# Mutating a minibinder against a Kordiimonas heme NO-binding domain protein

Target, a heme NO-binding domain-containing protein from Kordiimonas: MKGIVFTEFLSMVDEVFSPLVTEEIILACDLKTGGAYTSVGTYDYKELVALVVALSKRTETPVSQLVKAFGEYLFFALVKNFPEHIDTNQDIFSFLESIEDYIHIEVKKLYPDAQLPTIACEQPQNGTLLFDYKSRCPFADLAEGLITACAEHFKVAVSITREKVCETGTSATFMIQKMA

Starting 72-residue minibinder: DLFEDLYYEYGDDEPFFDKIKELFEWFYEKIKSGKLTKEQVKRRVEKYLLKRFSGEQRELIKKALEILLENA

Predicted starting complex, target first:
């Protein structure tokens, strides 16, 4: 998992909760990294899971809610850092369809060791996108958060439902419907 | 209180000042208890914490670190 995910997670904890909460969860986790991440490094995703679980316990907030909120936060951090890949000219469905064949390829050019989810999209009817997410990491809630913030960025009202449930959170099929 | 004098320079953003004071009091207690070293705290603040903030917020954190390292 790329270090930008960890640095943005810790920044979210600073902003949403406090710098004290950030240092408390790091100390609680006994991490190999000691909570020291660089955005260009690559780290074990299990450290993020440990941080989220510690945050959940410290704040009494469900893990799924925290992971989804982080997905929303992370999307806007990506817009800020990589605006050329998330141009506001694009339709949300065209953007989501471009992730596997364009965005992931561009990310691999910058970060050849990136471990990225596999994305497949299908439009079964006008105004509906099926977004099939698969990853080694148990972060389907993160993907939902990213899609939610993406819809907000493109200023389109959508409904998002999961057509298939994966108990481990490593896969999900999201049905995304544009609302009138 | 060890960080009280910073209030007069940085207390305009009182919620943020209170959060930083609480953090550095916690660092102080961790150093005194032997749970963390001065070097560990200094590295953590300089390498990571300062980079997450800017302007007067960053300056407050720098001053709080100076006080901590002088007194812990």

The site was a mostly helical stretch of the target from L10 to L27, plus A36 in a loop. It offered nonpolar surface at P19, L20 and L27, and negative charge at D14, E23 and E24. The binder faced it with helices 2 and 3 and the loop residue F53.

All structures and outcomes here were computed, and none came from an assay. Each mutant was built on, and compared with, the best design so far, which I call the template.

## Around target E23 and L27

The first mutation was K30->L, in binder helix 2, where the lysine had no lasting contact with the target. The predicted interaction gained strength over the starting design. The leucine grazed target L27, so a nonpolar side chain probably suited that neighbor better than a charged one. This mutant became the template.

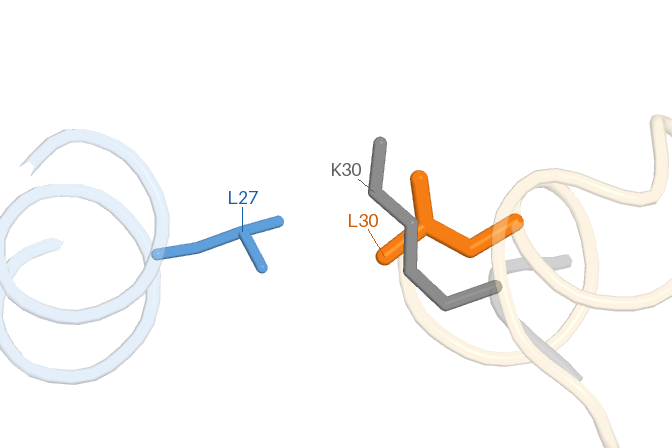
Binder K30->L beside target L27, with the old side chain gray, the new one orange and target residues blue. Here and below, any dashes link polar atoms that lie close in one sampled model; a bond that most other predictions lack is treated as absent in the text.

R44->S, in helix 3, replaced an arginine that lay against target E23 and formed a salt bridge with it. Versus the template, this mutant was probably a far weaker binder. No reliable binding pose emerged. Serine has neither the reach nor the charge of arginine, which suggests that the bridge was an anchor.

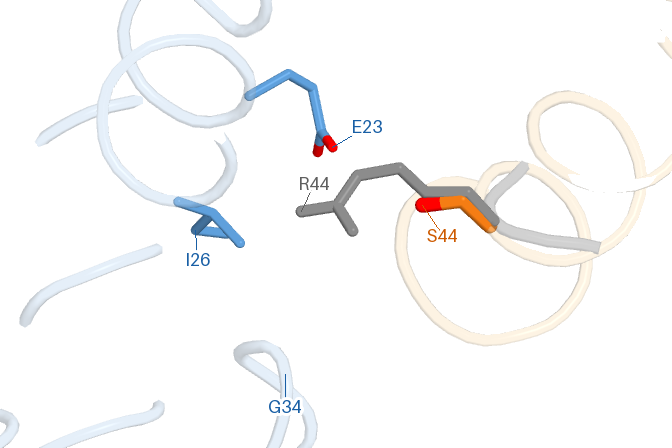
Binder R44->S laid onto the template's pose, with target E23, I26 and G34.

In K19->Q + W26->L + L49->H, the old lysine had rested on target S18 and P19, the tryptophan had covered target L20, E23, E24 and L27, and the leucine had brushed target P19 and E23. The modelled hold on the target was looser than the template's. The pose shifted, with binder H49 hydrogen bonding to target D14 and E23, while binder R52 lost its bridge to E23. Binder Q19 kept only target S18, and L26 just skimmed target E23 and L27. The new hydrogen bonds apparently did not offset the losses, though no single mutation could be blamed.

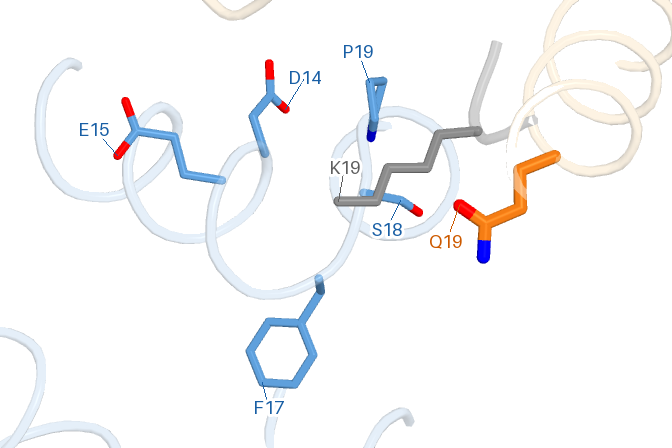
Binder K19->Q with target D14, E15, F17, S18 and P19.

F27->H changed a helix 2 ring that only brushed target E23 in the template. Engagement with the target likely remained steady. The histidine made no persistent contact, while small ones appeared elsewhere, including binder L36 against target L27. The phenylalanine seemed to contribute little, and the template stayed as it was.

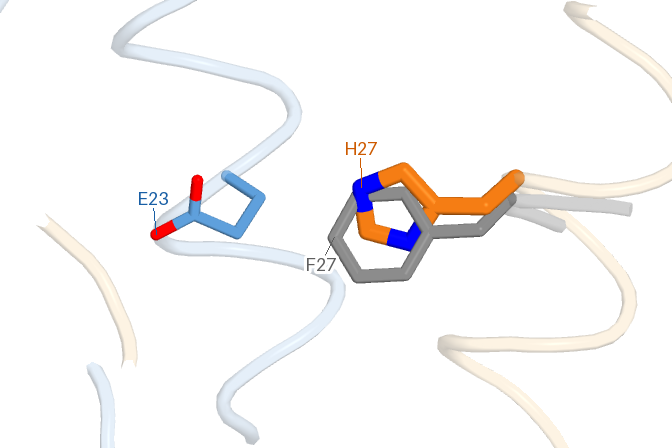
Binder F27->H with target E23.

## The face over target P19 and L20

E22->R + W26->Y + F53->M altered the glutamate lying on target L20, the broadly packed tryptophan, and the phenylalanine over target D14 and P19. The computed interaction lost strength against the template. Binder M53 kept both partners, but R22 hardly reached target L20, and Y26 covered target L20, E24 and L27 without E23. Thinner packing was a plausible cause, though the mutations were not separated.

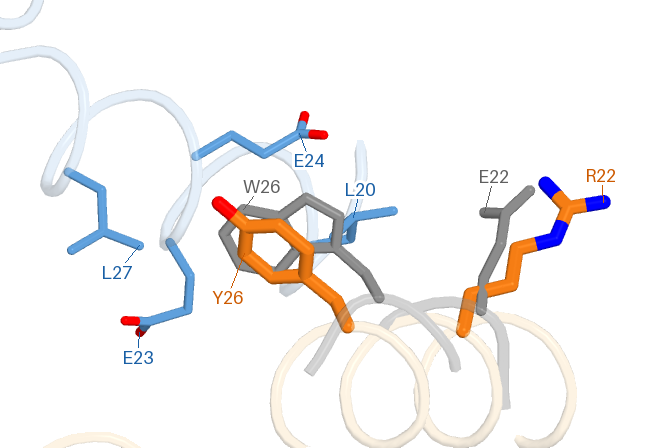
Binder W26->Y and E22->R with target L20, E23, E24 and L27.

K19->F + E22->L + R52->K + F53->V changed the binder's contacts with target S18, P19 and L20, along with the arginine that bridged target D14 and E23. This mutant was probably a much weaker binder than the template. It had no dependable pose to inspect. Lysine keeps the charge but lacks arginine's broad hydrogen-bonding head, and valine covers less than phenylalanine, so either could have contributed.

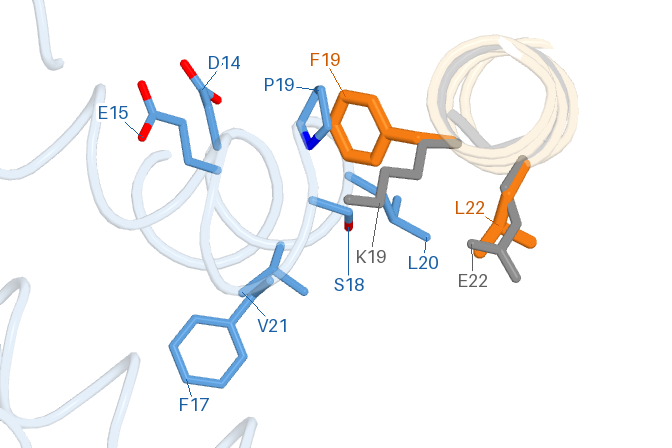
Binder K19->F and E22->L laid onto the template's pose, with target D14, E15 and F17 through V21.

In K19->Q + K32->R + K42->R + E56->K, only the lysine at 19 had been in steady contact, with target S18 and P19. Judged against the template, the predicted hold was firmer. The glutamine kept the same partners and the other new residues stayed clear, so the contacts did not explain the gain. All four mutations went into the new template.

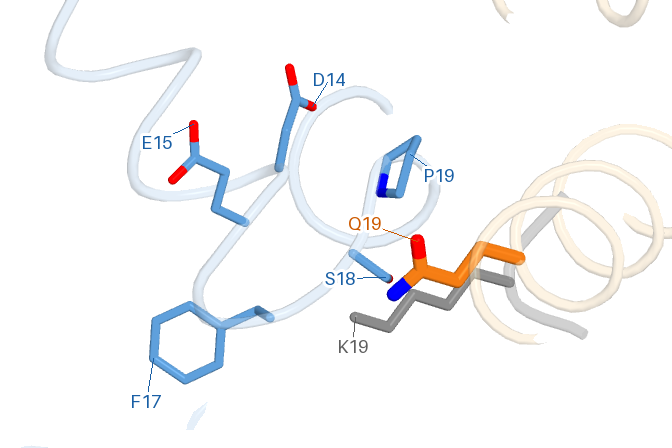
Binder K19->Q with target D14, E15, F17, S18 and P19.

Q19->R + L23->M + Y48->L + F53->E replaced binder residues that sat, respectively, on target S18 and P19, L20 and E23, A36, and D14 and P19. Engagement likely faded sharply. The model could not place this mutant with confidence. One suspect was the glutamate at 53, which would put negative charge beside target D14 and remove a ring from P19, but it was not tested alone.

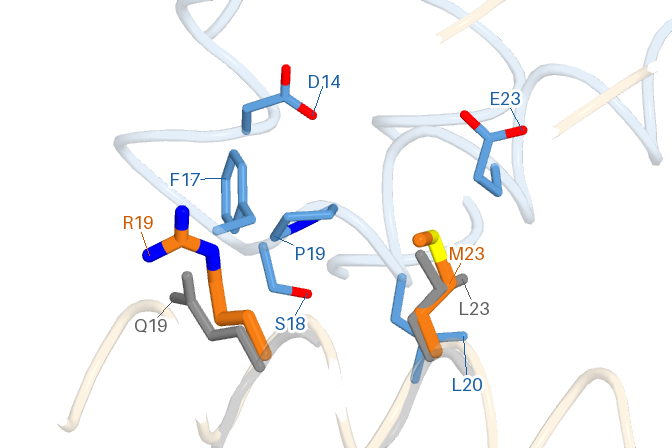
Binder Q19->R and L23->M laid onto the template's pose, with target D14, F17 through L20, and E23.

## Target E23 and the neighboring A36 loop

L30->M + R44->H + Y48->F involved the leucine grazing target L27, the tyrosine on target A36, and the arginine, which now touched target L27 and held E23 by both a salt bridge and a backbone hydrogen bond. The predicted interaction lost a great deal of strength. Binder H44 still hydrogen bonded to target E23, but the salt bridge was gone. Binder M30 lost contact, and F48 lay on target G34 and A36. Histidine is shorter and mostly neutral, so the missing bridge was the likeliest cause, in line with R44->S.

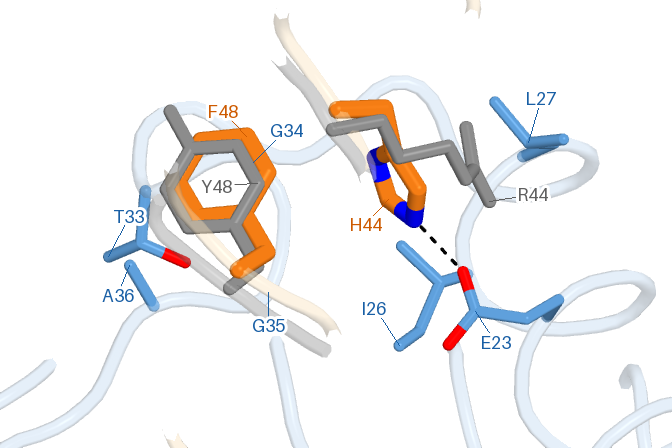
Binder R44->H and Y48->F with target E23, I26, L27 and T33 through A36.

L23->A + R42->K + Y48->G trimmed the leucine on target L20 and E23, restored the original lysine at a position without target contact, and removed the ring on target A36. Versus the template, this was probably the stronger binder. Binder A23 touched only target L20, and G48 and K42 had no stable partner. Less bulk may have let the helices settle around target E23, but that was a guess, since the contacts showed only losses. This mutant became the template.

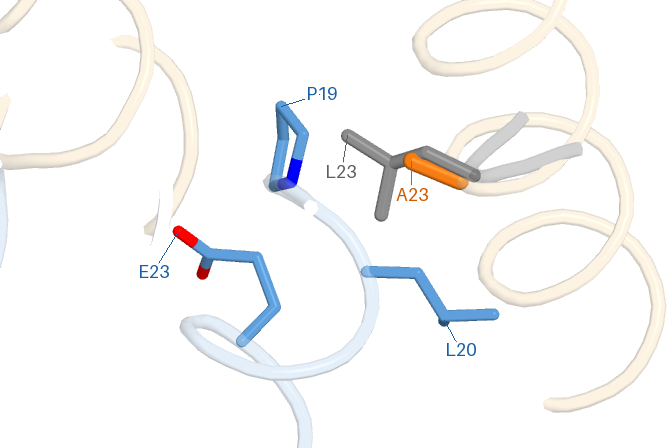
Binder L23->A with target P19, L20 and E23.

## Binder positions 26 and 49

E4->D + W26->L + E59->Q combined two positions away from the interface with the tryptophan spanning target L20, E23, E24 and L27. The modelled hold was far looser than the template's. Binder L26 reached only target L27, which binder L36 no longer touched. A new hydrogen bond from binder Q19 to target S18 evidently did not compensate, and the lost ring was the main suspect.

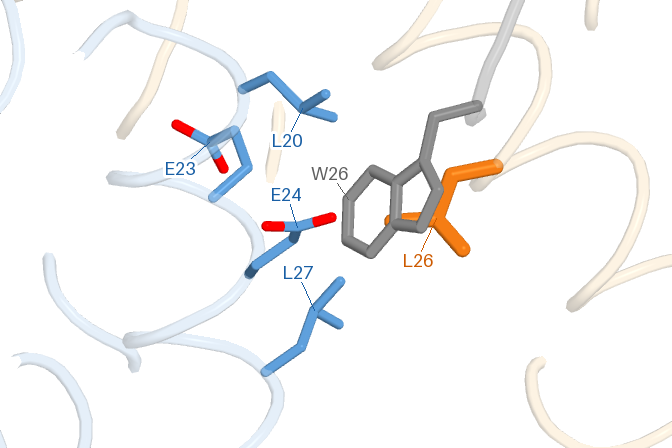
Binder W26->L with target L20, E23, E24 and L27.

L49->H, on its own, changed the helix 3 leucine that lightly touched target P19 and E23. Engagement likely fell away steeply. No trustworthy pose was found. A polar ring may fit poorly here unless the binder moves, as it had in the earlier mutant carrying this histidine.

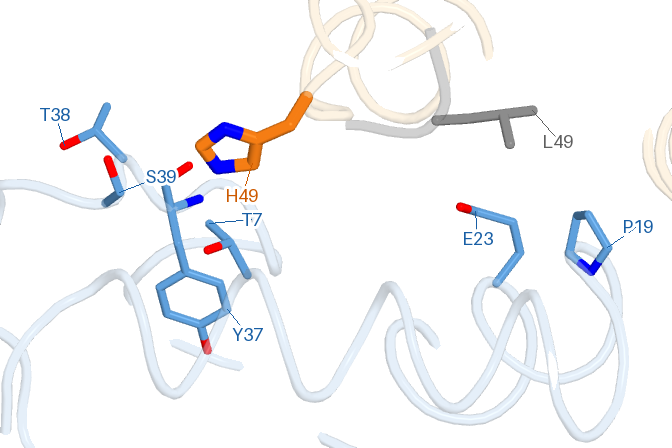
Binder L49->H laid onto the template's pose, with target T7, P19, E23, Y37, T38 and S39.

E4->D + K42->R + L49->H paired the same substitution near target P19 and E23 with conservative mutations at two positions lacking target contact. The computed interaction was much weaker than the template's. Again the pose was unresolved. The histidine alone had been enough for that, and the additions did not rescue it.

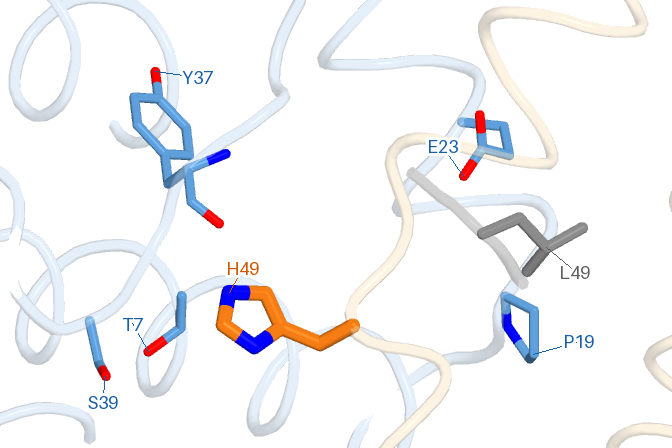
Binder L49->H laid onto the template's pose, with target T7, P19, E23, Y37 and S39.

W26->L was then made alone, replacing the ring across target L20, E23, E24 and L27. This mutant was probably a far weaker binder than the template. The leucine again retained only target L27, and binder L36 again lost that residue. This isolated the cost to position 26, where leucine seemed too small to span the patch.

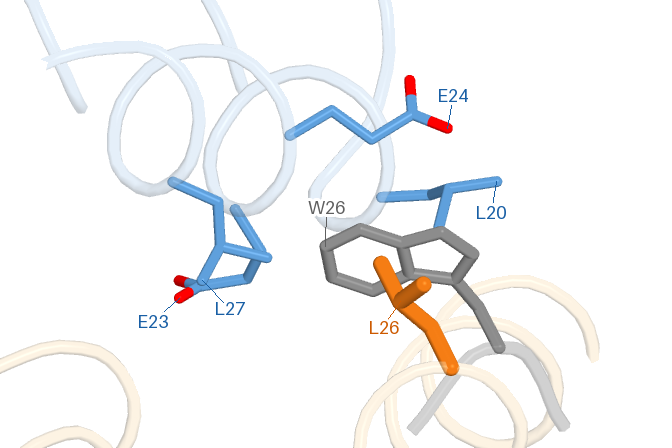
Binder W26->L with target L20, E23, E24 and L27.

## Along binder helix 3

R43->F replaced an arginine with no regular target partner. The predicted hold was neither firmer nor looser than the template's. The new ring lay against target A36, while binder R52 lost contact with target T22. Covering A36 apparently bought little, and the mutation was not kept.

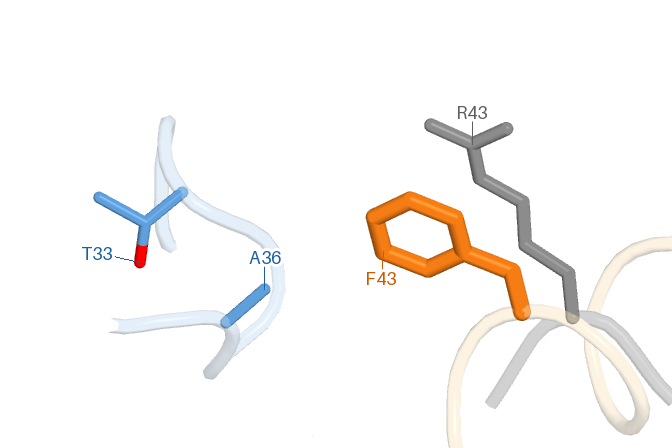
Binder R43->F with target T33 and A36.

K47->A shortened a lysine that just reached target A36. Engagement likely held steady. The alanine made the same faint contact, suggesting that the lysine's length and charge added little. The template was unchanged.

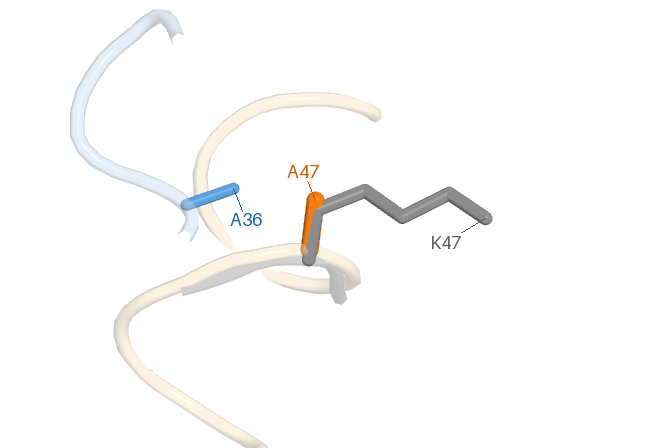
Binder K47->A with target A36.

I20->T + E22->Y + R44->P changed the binder's contacts with target P19 and L20, plus the arginine that bridged target E23 and touched L27. The predicted interaction lost much of the template's strength. No credible pose remained. Proline cannot form the salt bridge and tends to disrupt helices, making it the leading suspect, although the other mutations may have contributed.

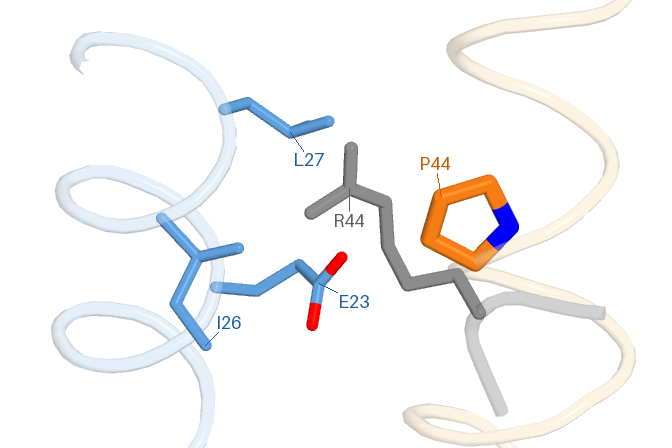
Binder R44->P laid onto the template's pose, with target E23, I26 and L27.

## The whole interface

The best design overall was the last template: DLFEDLYYEYGDDEPFFDQIKEAFEWFYELIRSGKLTKEQVKRRVEKGLLKRFSGKQRELIKKALEILLENA

Relative to the start, it carried K19->Q + L23->A + K30->L + K32->R + Y48->G + E56->K. It was predicted to bind far better, with a confidently modelled interface.

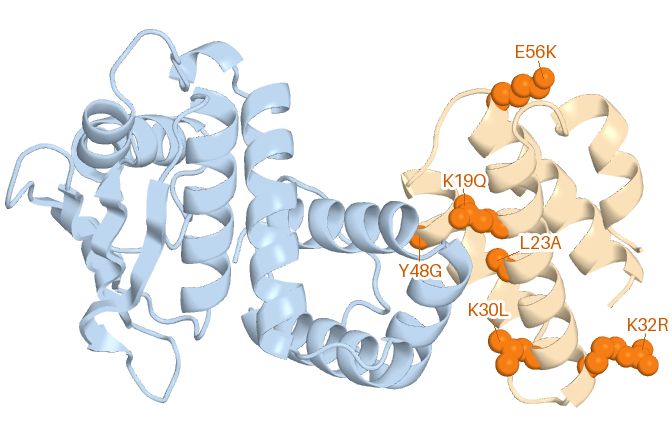
The final complex, with the target pale blue, the binder pale orange and side chains that differ from the start as orange spheres.

The predictions favored a large aromatic at binder position 26, best of all tryptophan, across target L20, E23, E24 and L27, and an arginine at 44 to bridge target E23. They also favored leucine at binder 30 beside target L27, and leucine over histidine at binder 49. Binder R52, bridging target D14 and E23, and F53, over target D14 and P19, looked worth keeping, though they were only ever changed alongside other residues.

Small side chains were accommodated at binder 23 and 48, and the mutations tried at 27, 43 and 47 made little difference, so extra packing against target A36 looked optional. The changes to avoid, on these predictions, were shrinking binder W26, removing the charge and reach of binder R44, and putting histidine at binder 49.